The target is an S100/CaBP-9k-type calcium binding subdomain protein from the fish Oryzias melastigma. Its site is a largely helical, hydrophobic surface with polar edges, addressed here by a 91-residue minibinder.

Target sequence: MVELSSLEKAINSVVTQFHSAAGGGSTMNSSQFKDMLSKELPLLGKTVESEDGMAKVMQQMGVKSGENISFENFWKLFNNQAVELFKTMYKEKSPKCNCLLQ

Starting binder: SDEENALEVFSFLAVFAVAIGDDELIEVKEEAEELLFKGDIKKAFELLKNKMKKMPEEQKEEILEFVSEHKDNPVGRIFAEFIKTIFKEDS

Predicted complex (target, then binder):
Amino acid sequence: MVELSSLEKAINSVVTQFHSAAGGGSTMNSSQFKDMLSKELPLLGKTVESEDGMAKVMQQMGVKSGENISFENFWKLFNNQAVELFKTMYKEKSPKCNCLLQ
Amino acid sequence: SDEENALEVFSFLAVFAVAIGDDELIEVKEEAEELLFKGDIKKAFELLKNKMKKMPEEQKEEILEFVSEHKDNPVGRIFAEFIKTIFKEDS
């Protein structure tokens, strides 16, 4: 029996929860999004409790006010965090590349 | 949370692939993302694991060195665990 890594288990949980929160659809409104975040992603859930925090998260996802949120929009939110994490984790803060995001 | 860290690890793979110079890994990760968006999680990880198992030994050594240096970070620990399950299954 092949055991799933923590990465695989966590991604499975998030994808499953997104589709469940969207009512089986491919997009959700901001109320459904906030509800999913409070259950599955508590740090983001806390951020979006304020109007300012929600506006920033919507901007990072590239979603206009009042528009539905796709899973792809949500997923892109973490790309920026990954870039910042890479700068912190990679030896010598990207010593071989003057363009960090090639 | 573990879920938030895992999302960062998955997104991190593309940036890391640039650092080790593996353009094909970037393409495979993008294909895996499309499968995840459809809910085909098992196929998505199957693509990633297959690519990583076939990597040149030099690239595998670079990944292992990176994970050994970043075990203190929660994201680094999740990444290291994933990498070790792949390379240990390489028989």
């Amino acid at each position: 029996m092949v055991e799933l890594s923590s990465l695989e288990k966590a991604i499975n949980s998030v994808v499953t929860q997104f589709h469940s929160a969207a009512g089986g659809g491919s997009t959700m409104n901001s109320s459904q999004f906030k509800d999913m975040l409070s259950k599955e992603l508590p740090l983001l859930g806390k951020t979006v409790e304020s109007e300012d925090g929600m506006a920033k998260v919507m901007q990072q996802m590239g979603v206009k006010s009042g528009e539905n949120i796709s899973f792809e929009n949500f997923w892109k939110l973490f790309n920026n965090q990954a870039v910042e994490l890479f700068k912190t984790m990679y030896k010598e803060k990207s010593p071989k590349c003057n363009c960090l995001l090639q | 949370s573990d879920e938030e860290n895992a999302l960062e690890v998955f997104s991190f793979l593309a940036v890391f692939a640039v650092a080790i110079g593996d353009d094909e890994l970037i393409e495979v990760k993008e294909e895996a993302e499309e499968l995840l968006f459809k809910g085909d999680i098992k196929k998505a990880f199957e693509l990633l694991k297959n690519k990583m198992k076939k990597m040149p030994e030099e690239q595998k050594e670079e990944i292992l060195e990176f994970v050994s240096e970043h075990k203190d970070n929660p994201v680094g620990r999740i990444f290291a665990e994933f990498i070790k399950t792949i390379f240990k299954e390489d028989s």

The starting binder's first helix lay along target Leu7, Ile11, Trp75 and Phe86, with the other helices adding contacts around it. Nothing was measured in a lab, so every structure and outcome here is a computed prediction. All substitutions are in the binder, and each variant was compared with the working design, the best one up to that point.

With S11H, F45L and E89W adopted, the binder was predicted to bind far more loosely. Ser11 had hydrogen-bonded to target Asn79, Phe45 had covered target Leu7, Glu8 and Ile11, and Glu89 had been peripheral. The variant could not be placed reliably, leaving the cause open.

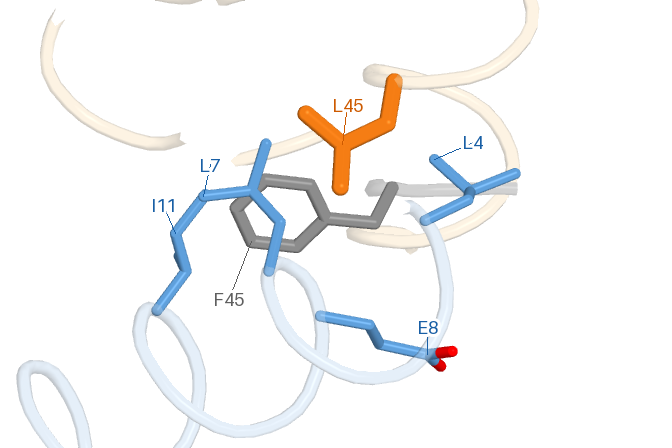
F45L beside target Leu4, Leu7, Glu8 and Ile11, with the old side chain gray, the new one orange and target residues blue. In every panel, a dashed line is a polar contact in that particular model; some don't hold up in repeat predictions, and the text doesn't count them.

The binder bearing E4K underperformed the working design in the prediction. Glu4, in helix 1, had rested against target Leu41 and Leu43 and hydrogen-bonded to the backbone of Leu44. No dependable complex emerged, but lysine cannot accept a bond from a backbone amide, which may explain the loss.

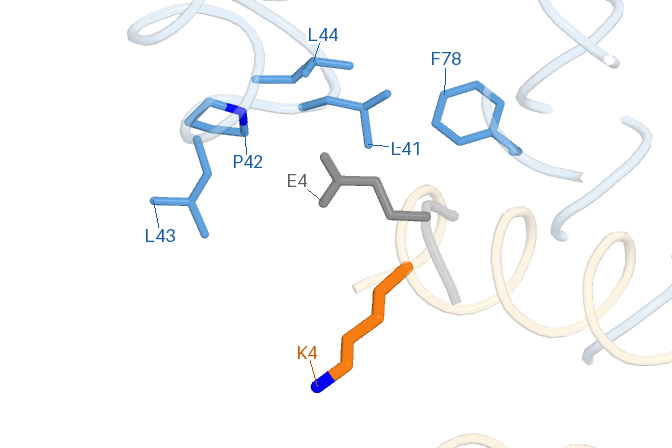
E4K near target Leu41, Leu43 and Leu44.

Carrying S11N, E33D and I41V, the binder was expected to attach more firmly, and this became the working design. Asn11 traded serine's bond to target Asn79 for one to Trp75 and also met Phe78. The shorter Asp33 kept its bond to target Trp75, while Val41 stayed against target Asn12 and Val15. Two polar partners may suit the tryptophan, though no substitution was isolated.

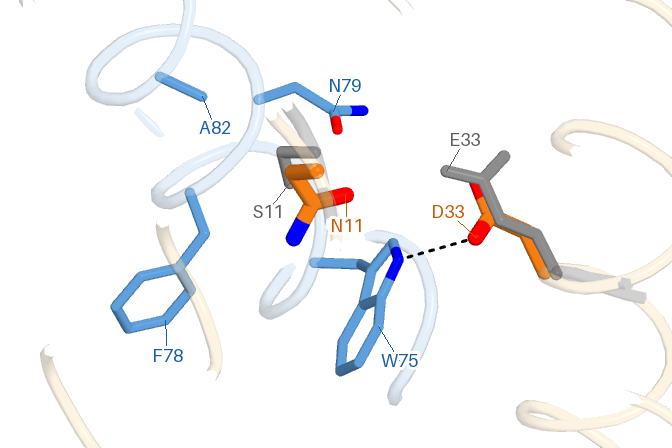
S11N and E33D around target Trp75, Phe78 and Asn79.

After F45K and E69N, the modelled complex formed far less readily, and its geometry was uncertain. Glu69 had only grazed target Lys93, so the likelier problem was putting a charge where Phe45, in helix 3, had covered target Leu7 and Ile11.

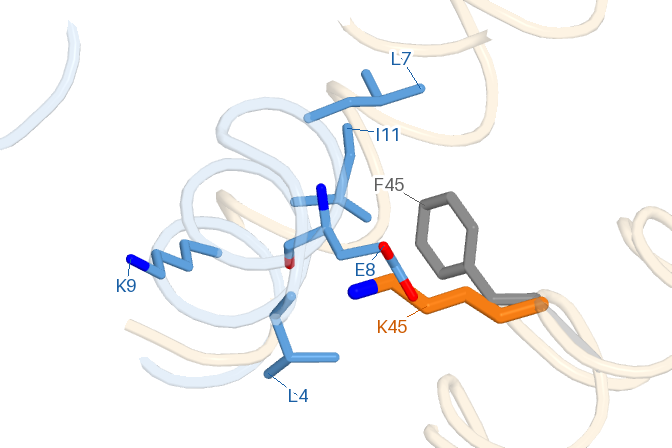
F45K laid onto the earlier design's pose, near target Leu7, Glu8 and Ile11.

For L7V with V15P, predicted binding was higher, and both were kept. Leu7 had reached target Ile11, Val14, Leu41, Trp75 and Phe78, whereas Val7 met only Phe78. Pro15 retained target Val83 and Phe86 but lost Ala82. These thinner contacts do not explain the gain, although proline might have adjusted the shape of helix 1.

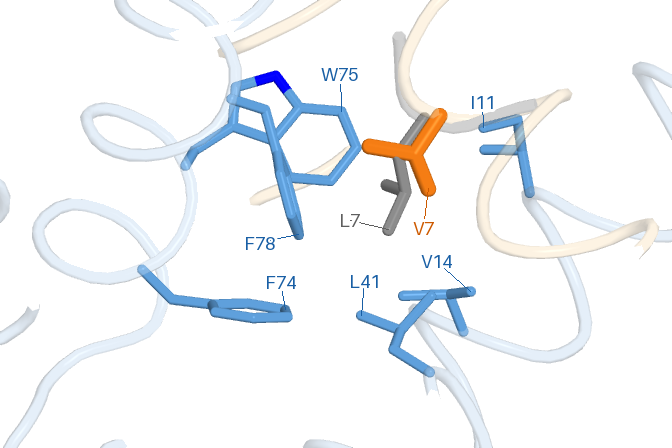
L7V among target Ile11, Val14, Leu41, Trp75 and Phe78.

Together, V9I, N11G and A19T left computed binding about the same and were not kept. Ile9 still met target Leu7, Gly11 gave up the bond to target Trp75, and Thr19 kept target Tyr90 but lost Phe86. New contacts elsewhere, including a bond from binder Lys29 to target Asn79, may have compensated.

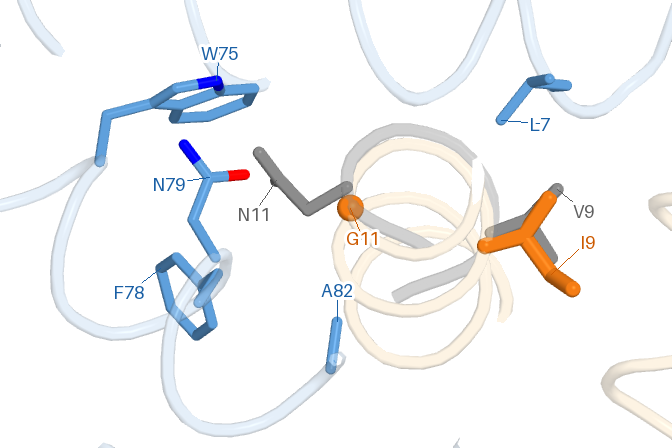
N11G and V9I near target Leu7, Trp75, Phe78 and Asn79.

Once E62V and F82I were introduced, the binder was predicted to hold much more loosely, with no trustworthy placement. Glu62 had merely brushed target Tyr90, while Phe82, in helix 5, had leaned on target Leu7. Losing that ring is the more plausible cause.

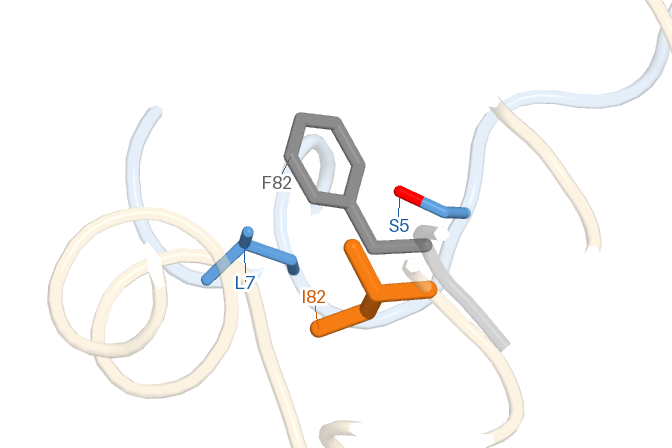
F82I laid onto the earlier design's pose, beside target Ser5 and Leu7.

The binder with L36I outperformed the working design computationally and replaced it. This helix 2 position kept target Ile11 and Trp75 and exchanged Val15 for Phe71 as the binder shifted on the target. Isoleucine branches closer to the backbone, which apparently fitted this aromatic patch better.

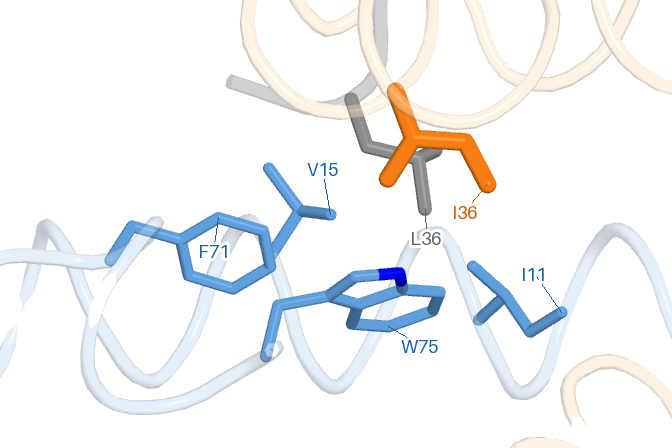
L36I among target Ile11, Val15, Phe71 and Trp75.

With K42R and H70N, the expected attachment was less firm. Lys42 had scarcely reached target Glu8, and Arg42 lay against target Leu4 instead. Position 70 moved from target Tyr90 to Met89. Binder Glu81 and Thr85 also lost their hold on target Val2.

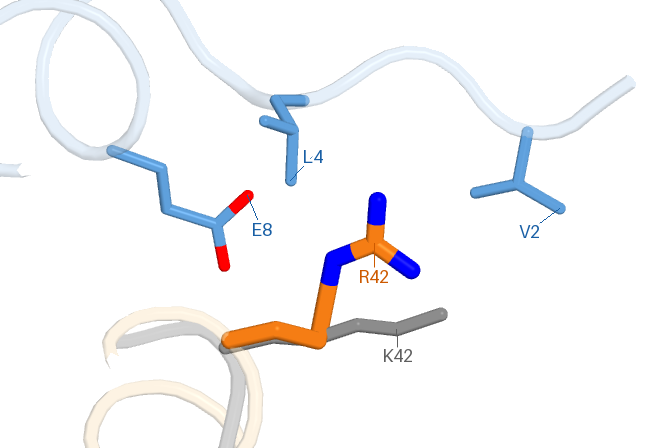
K42R near target Val2, Leu4 and Glu8.

When the binder underwent K42R alone, the complex was predicted to form less readily. Arg42, in helix 3, settled against target Glu8 without a salt bridge, and the contacts with target Val2 again disappeared. The longer side chain may have disturbed this edge of the site.

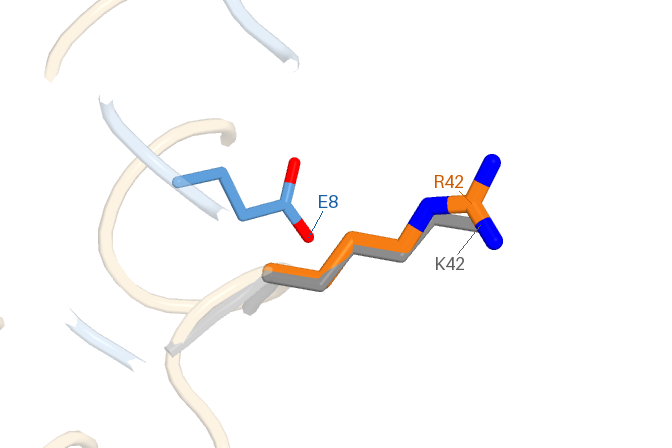
K42R beside target Glu8.

For E3V with F45I, modelled binding rose, and the pair was carried forward. Val3 kept target Ala10 and gave up Val14 and a bond to Ser13, but removed a negative charge near target Glu40. Ile45 retained target Leu7 and Glu8 and swapped Ile11 for Leu4. Less repulsion, a better hydrophobic fit, or both could be responsible.

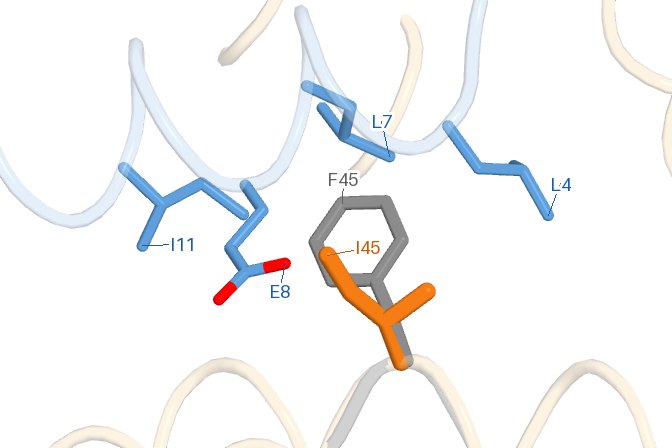
F45I among target Leu4, Leu7, Glu8 and Ile11.

In this binder, K42R, E69K and H70N did not appreciably alter predicted binding, so the working design stood. Arg42 now formed a salt bridge with target Glu8, and Lys69 just reached target Glu92. Asn70 stayed against target Met89 and Tyr90 but lost histidine's bond to the Met89 backbone. Gains and losses perhaps cancelled.

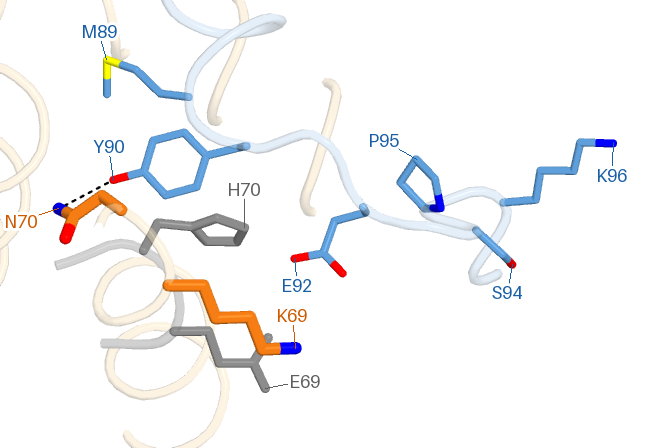
H70N and E69K near target Met89, Tyr90 and Glu92.

With F10N, I45V and F66W in place, the binder shifted and was computed to bind far more loosely. Phe10 had bridged target Leu7, Ile11 and Trp75, but Asn10 reached only Trp75. Val45 kept the same partners, and Trp66 retained target Phe86 while trading Tyr90 for Met89. A small polar residue in the hydrophobic center is the leading suspect.

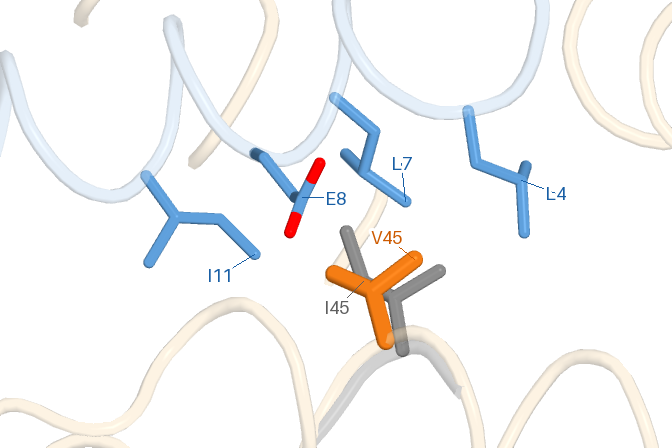
I45V near target Leu4, Leu7 and Glu8.

The binder bearing D33I and N73Y fell far below the working design in the prediction and had no reliable placement. Isoleucine cannot make Asp33's hydrogen bond to target Trp75, and tyrosine added bulk where the loop residue Asn73 had met target Met89. Either could have mattered.

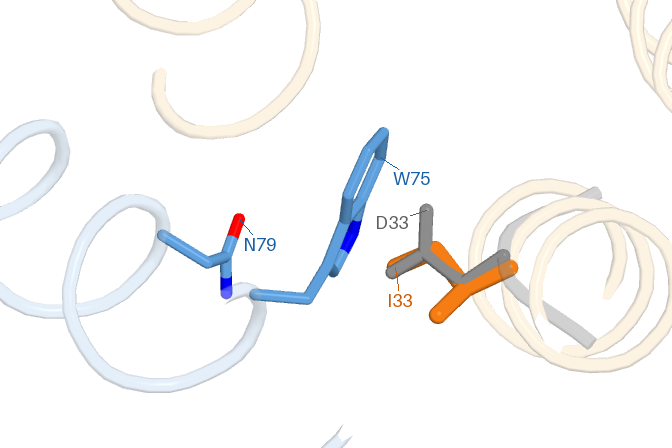
D33I near target Trp75 and Asn79.

Carrying N11D and F82Y, the binder was expected to attach far less firmly, and the complex was unresolved. Asn11 had sat against target Trp75 and Phe78 while bonding to Asn79, and Phe82 had met target Val2, Leu4 and Leu7. Both substitutions added polarity beside hydrophobic surface, where shedding water may be costly.

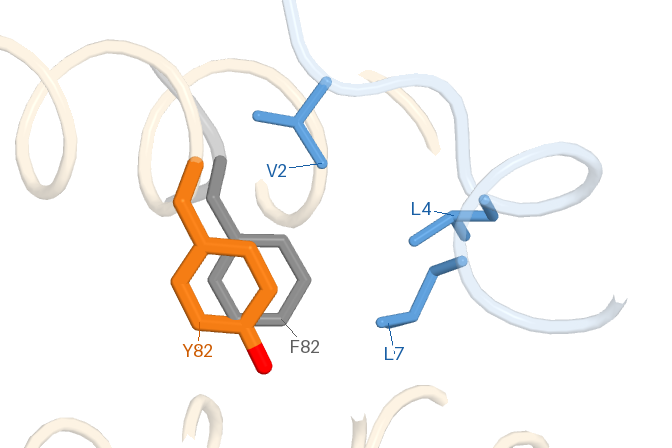
F82Y laid onto the earlier design's pose, near target Val2, Leu4 and Leu7.

Given E8Q and F79M, the modelled complex formed less readily. Glu8 had lain against target Ala82 and Leu85, whereas Gln8 only bonded to the Ala82 backbone. Met79 lost phenylalanine's faint contact with target Tyr90, and binder His70 also left that tyrosine. The new bond apparently did not repay these losses.

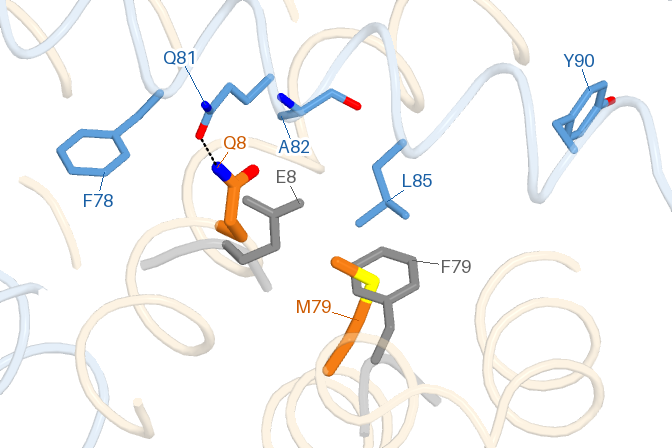
E8Q and F79M with target Ala82, Leu85 and Tyr90.

For A6E with K42R, predicted binding was higher, giving a new working design. Ala6 had hardly engaged the target, but Glu6 hydrogen-bonded to target Ser6 and the Leu7 backbone and rested on Ala10. Binder Val7 also gained target Ala10 and Ile11. Arg42 simply met target Glu8, as lysine had, so Glu6 is the likelier contributor, though it was not tested alone.

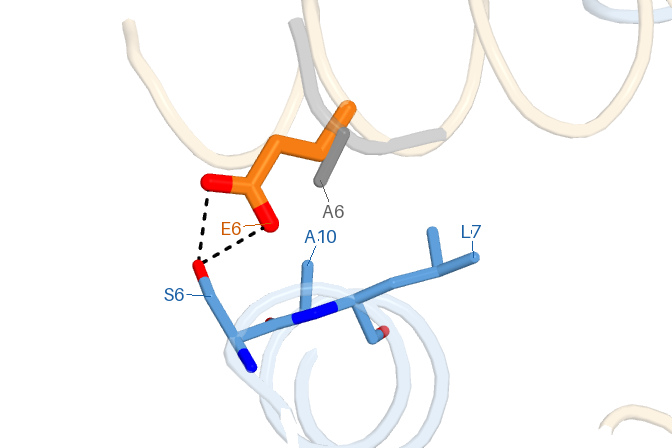
A6E beside target Ser6, Leu7 and Ala10.

Combining E8L, F37E and E69K sharply reduced computed binding and left no credible arrangement. Glu8 had touched target Ala82, and Glu69 had lacked a steady partner. Phe37, in helix 2, had covered target Phe71, Glu72 and Trp75, so a glutamate there probably cost aromatic contact and brought like charges together.

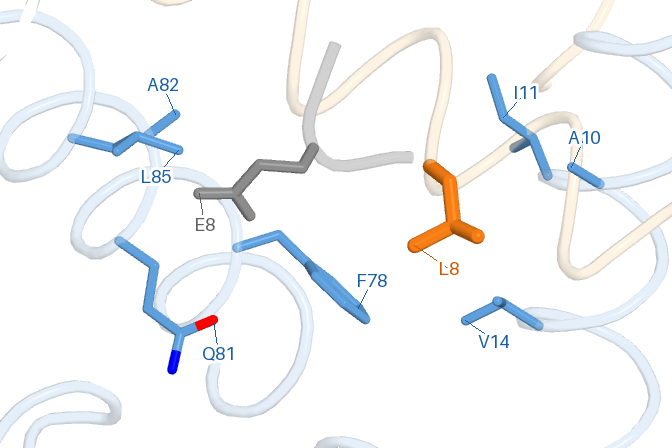
E8L laid onto the earlier design's pose, near target Phe78, Ala82 and Leu85.

Once F37E and H70N were made, the binder was predicted to bind far more loosely. Glu37 kept only target Phe71, and Asn70 nearly lost target Tyr90. The binder shifted, breaking Glu6's bond to the target Leu7 backbone. Since H70N had appeared in a neutral variant, F37E is the stronger suspect.

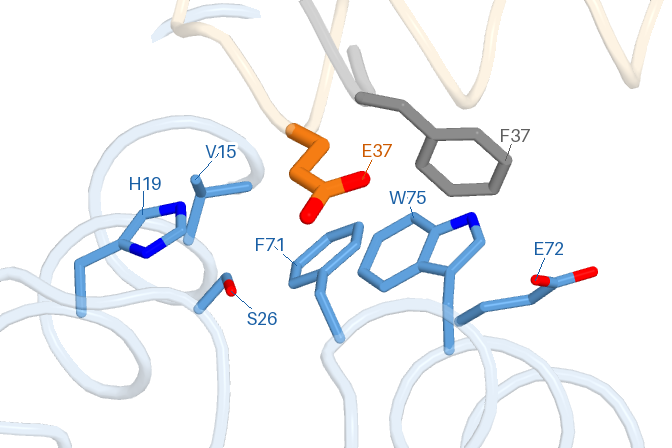
F37E near target Phe71, Glu72 and Trp75.

The best design overall carried E3V, A6E, L7V, S11N, V15P, E33D, L36I, I41V, K42R and F45I. Its predicted binding was far better than the starting binder's, and its interface was modelled with confidence.

Final binder: SDVENEVEVFNFLAPFAVAIGDDELIEVKEEADELIFKGDVRKAIELLKNKMKKMPEEQKEEILEFVSEHKDNPVGRIFAEFIKTIFKEDS

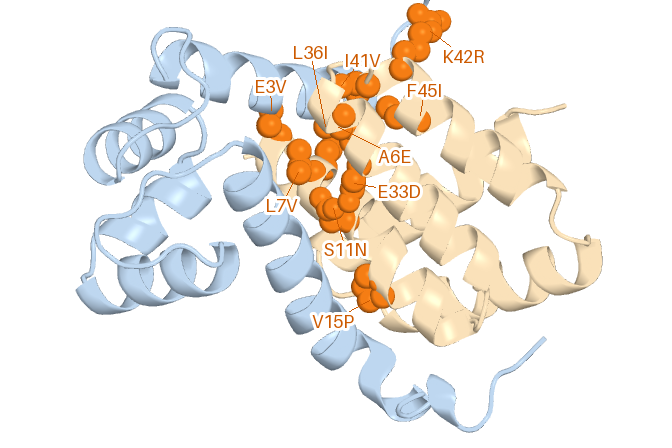
The final complex, with the target pale blue, the binder pale orange and side chains that differ from the start as orange spheres.

The predictions favor a hydrophobic center over target Leu7, Ile11, Phe71, Trp75 and Phe78, supplied by aromatic rings at binder positions 10, 37 and 82 and compact branched side chains at 7, 36 and 45. Binder Phe12, Pro15, Phe16 and Phe66 extend that cover across target Phe86. Polar residues are favored where they find a partner: glutamates at binder positions 4 and 6 bond to the target backbone, Asp33 bonds to target Trp75, and a neutral Asn11 fits beside target Asn79.

The predictions argue against lysine at binder position 4 and, less directly because those substitutions came in groups, against charge at 11, 37 or 45, added polarity at 10 or 82, and losing the hydrogen-bond acceptor at 33. An acid facing target Glu40 may also be worth avoiding, while arginine at binder position 42 appears to depend on the substitutions around it.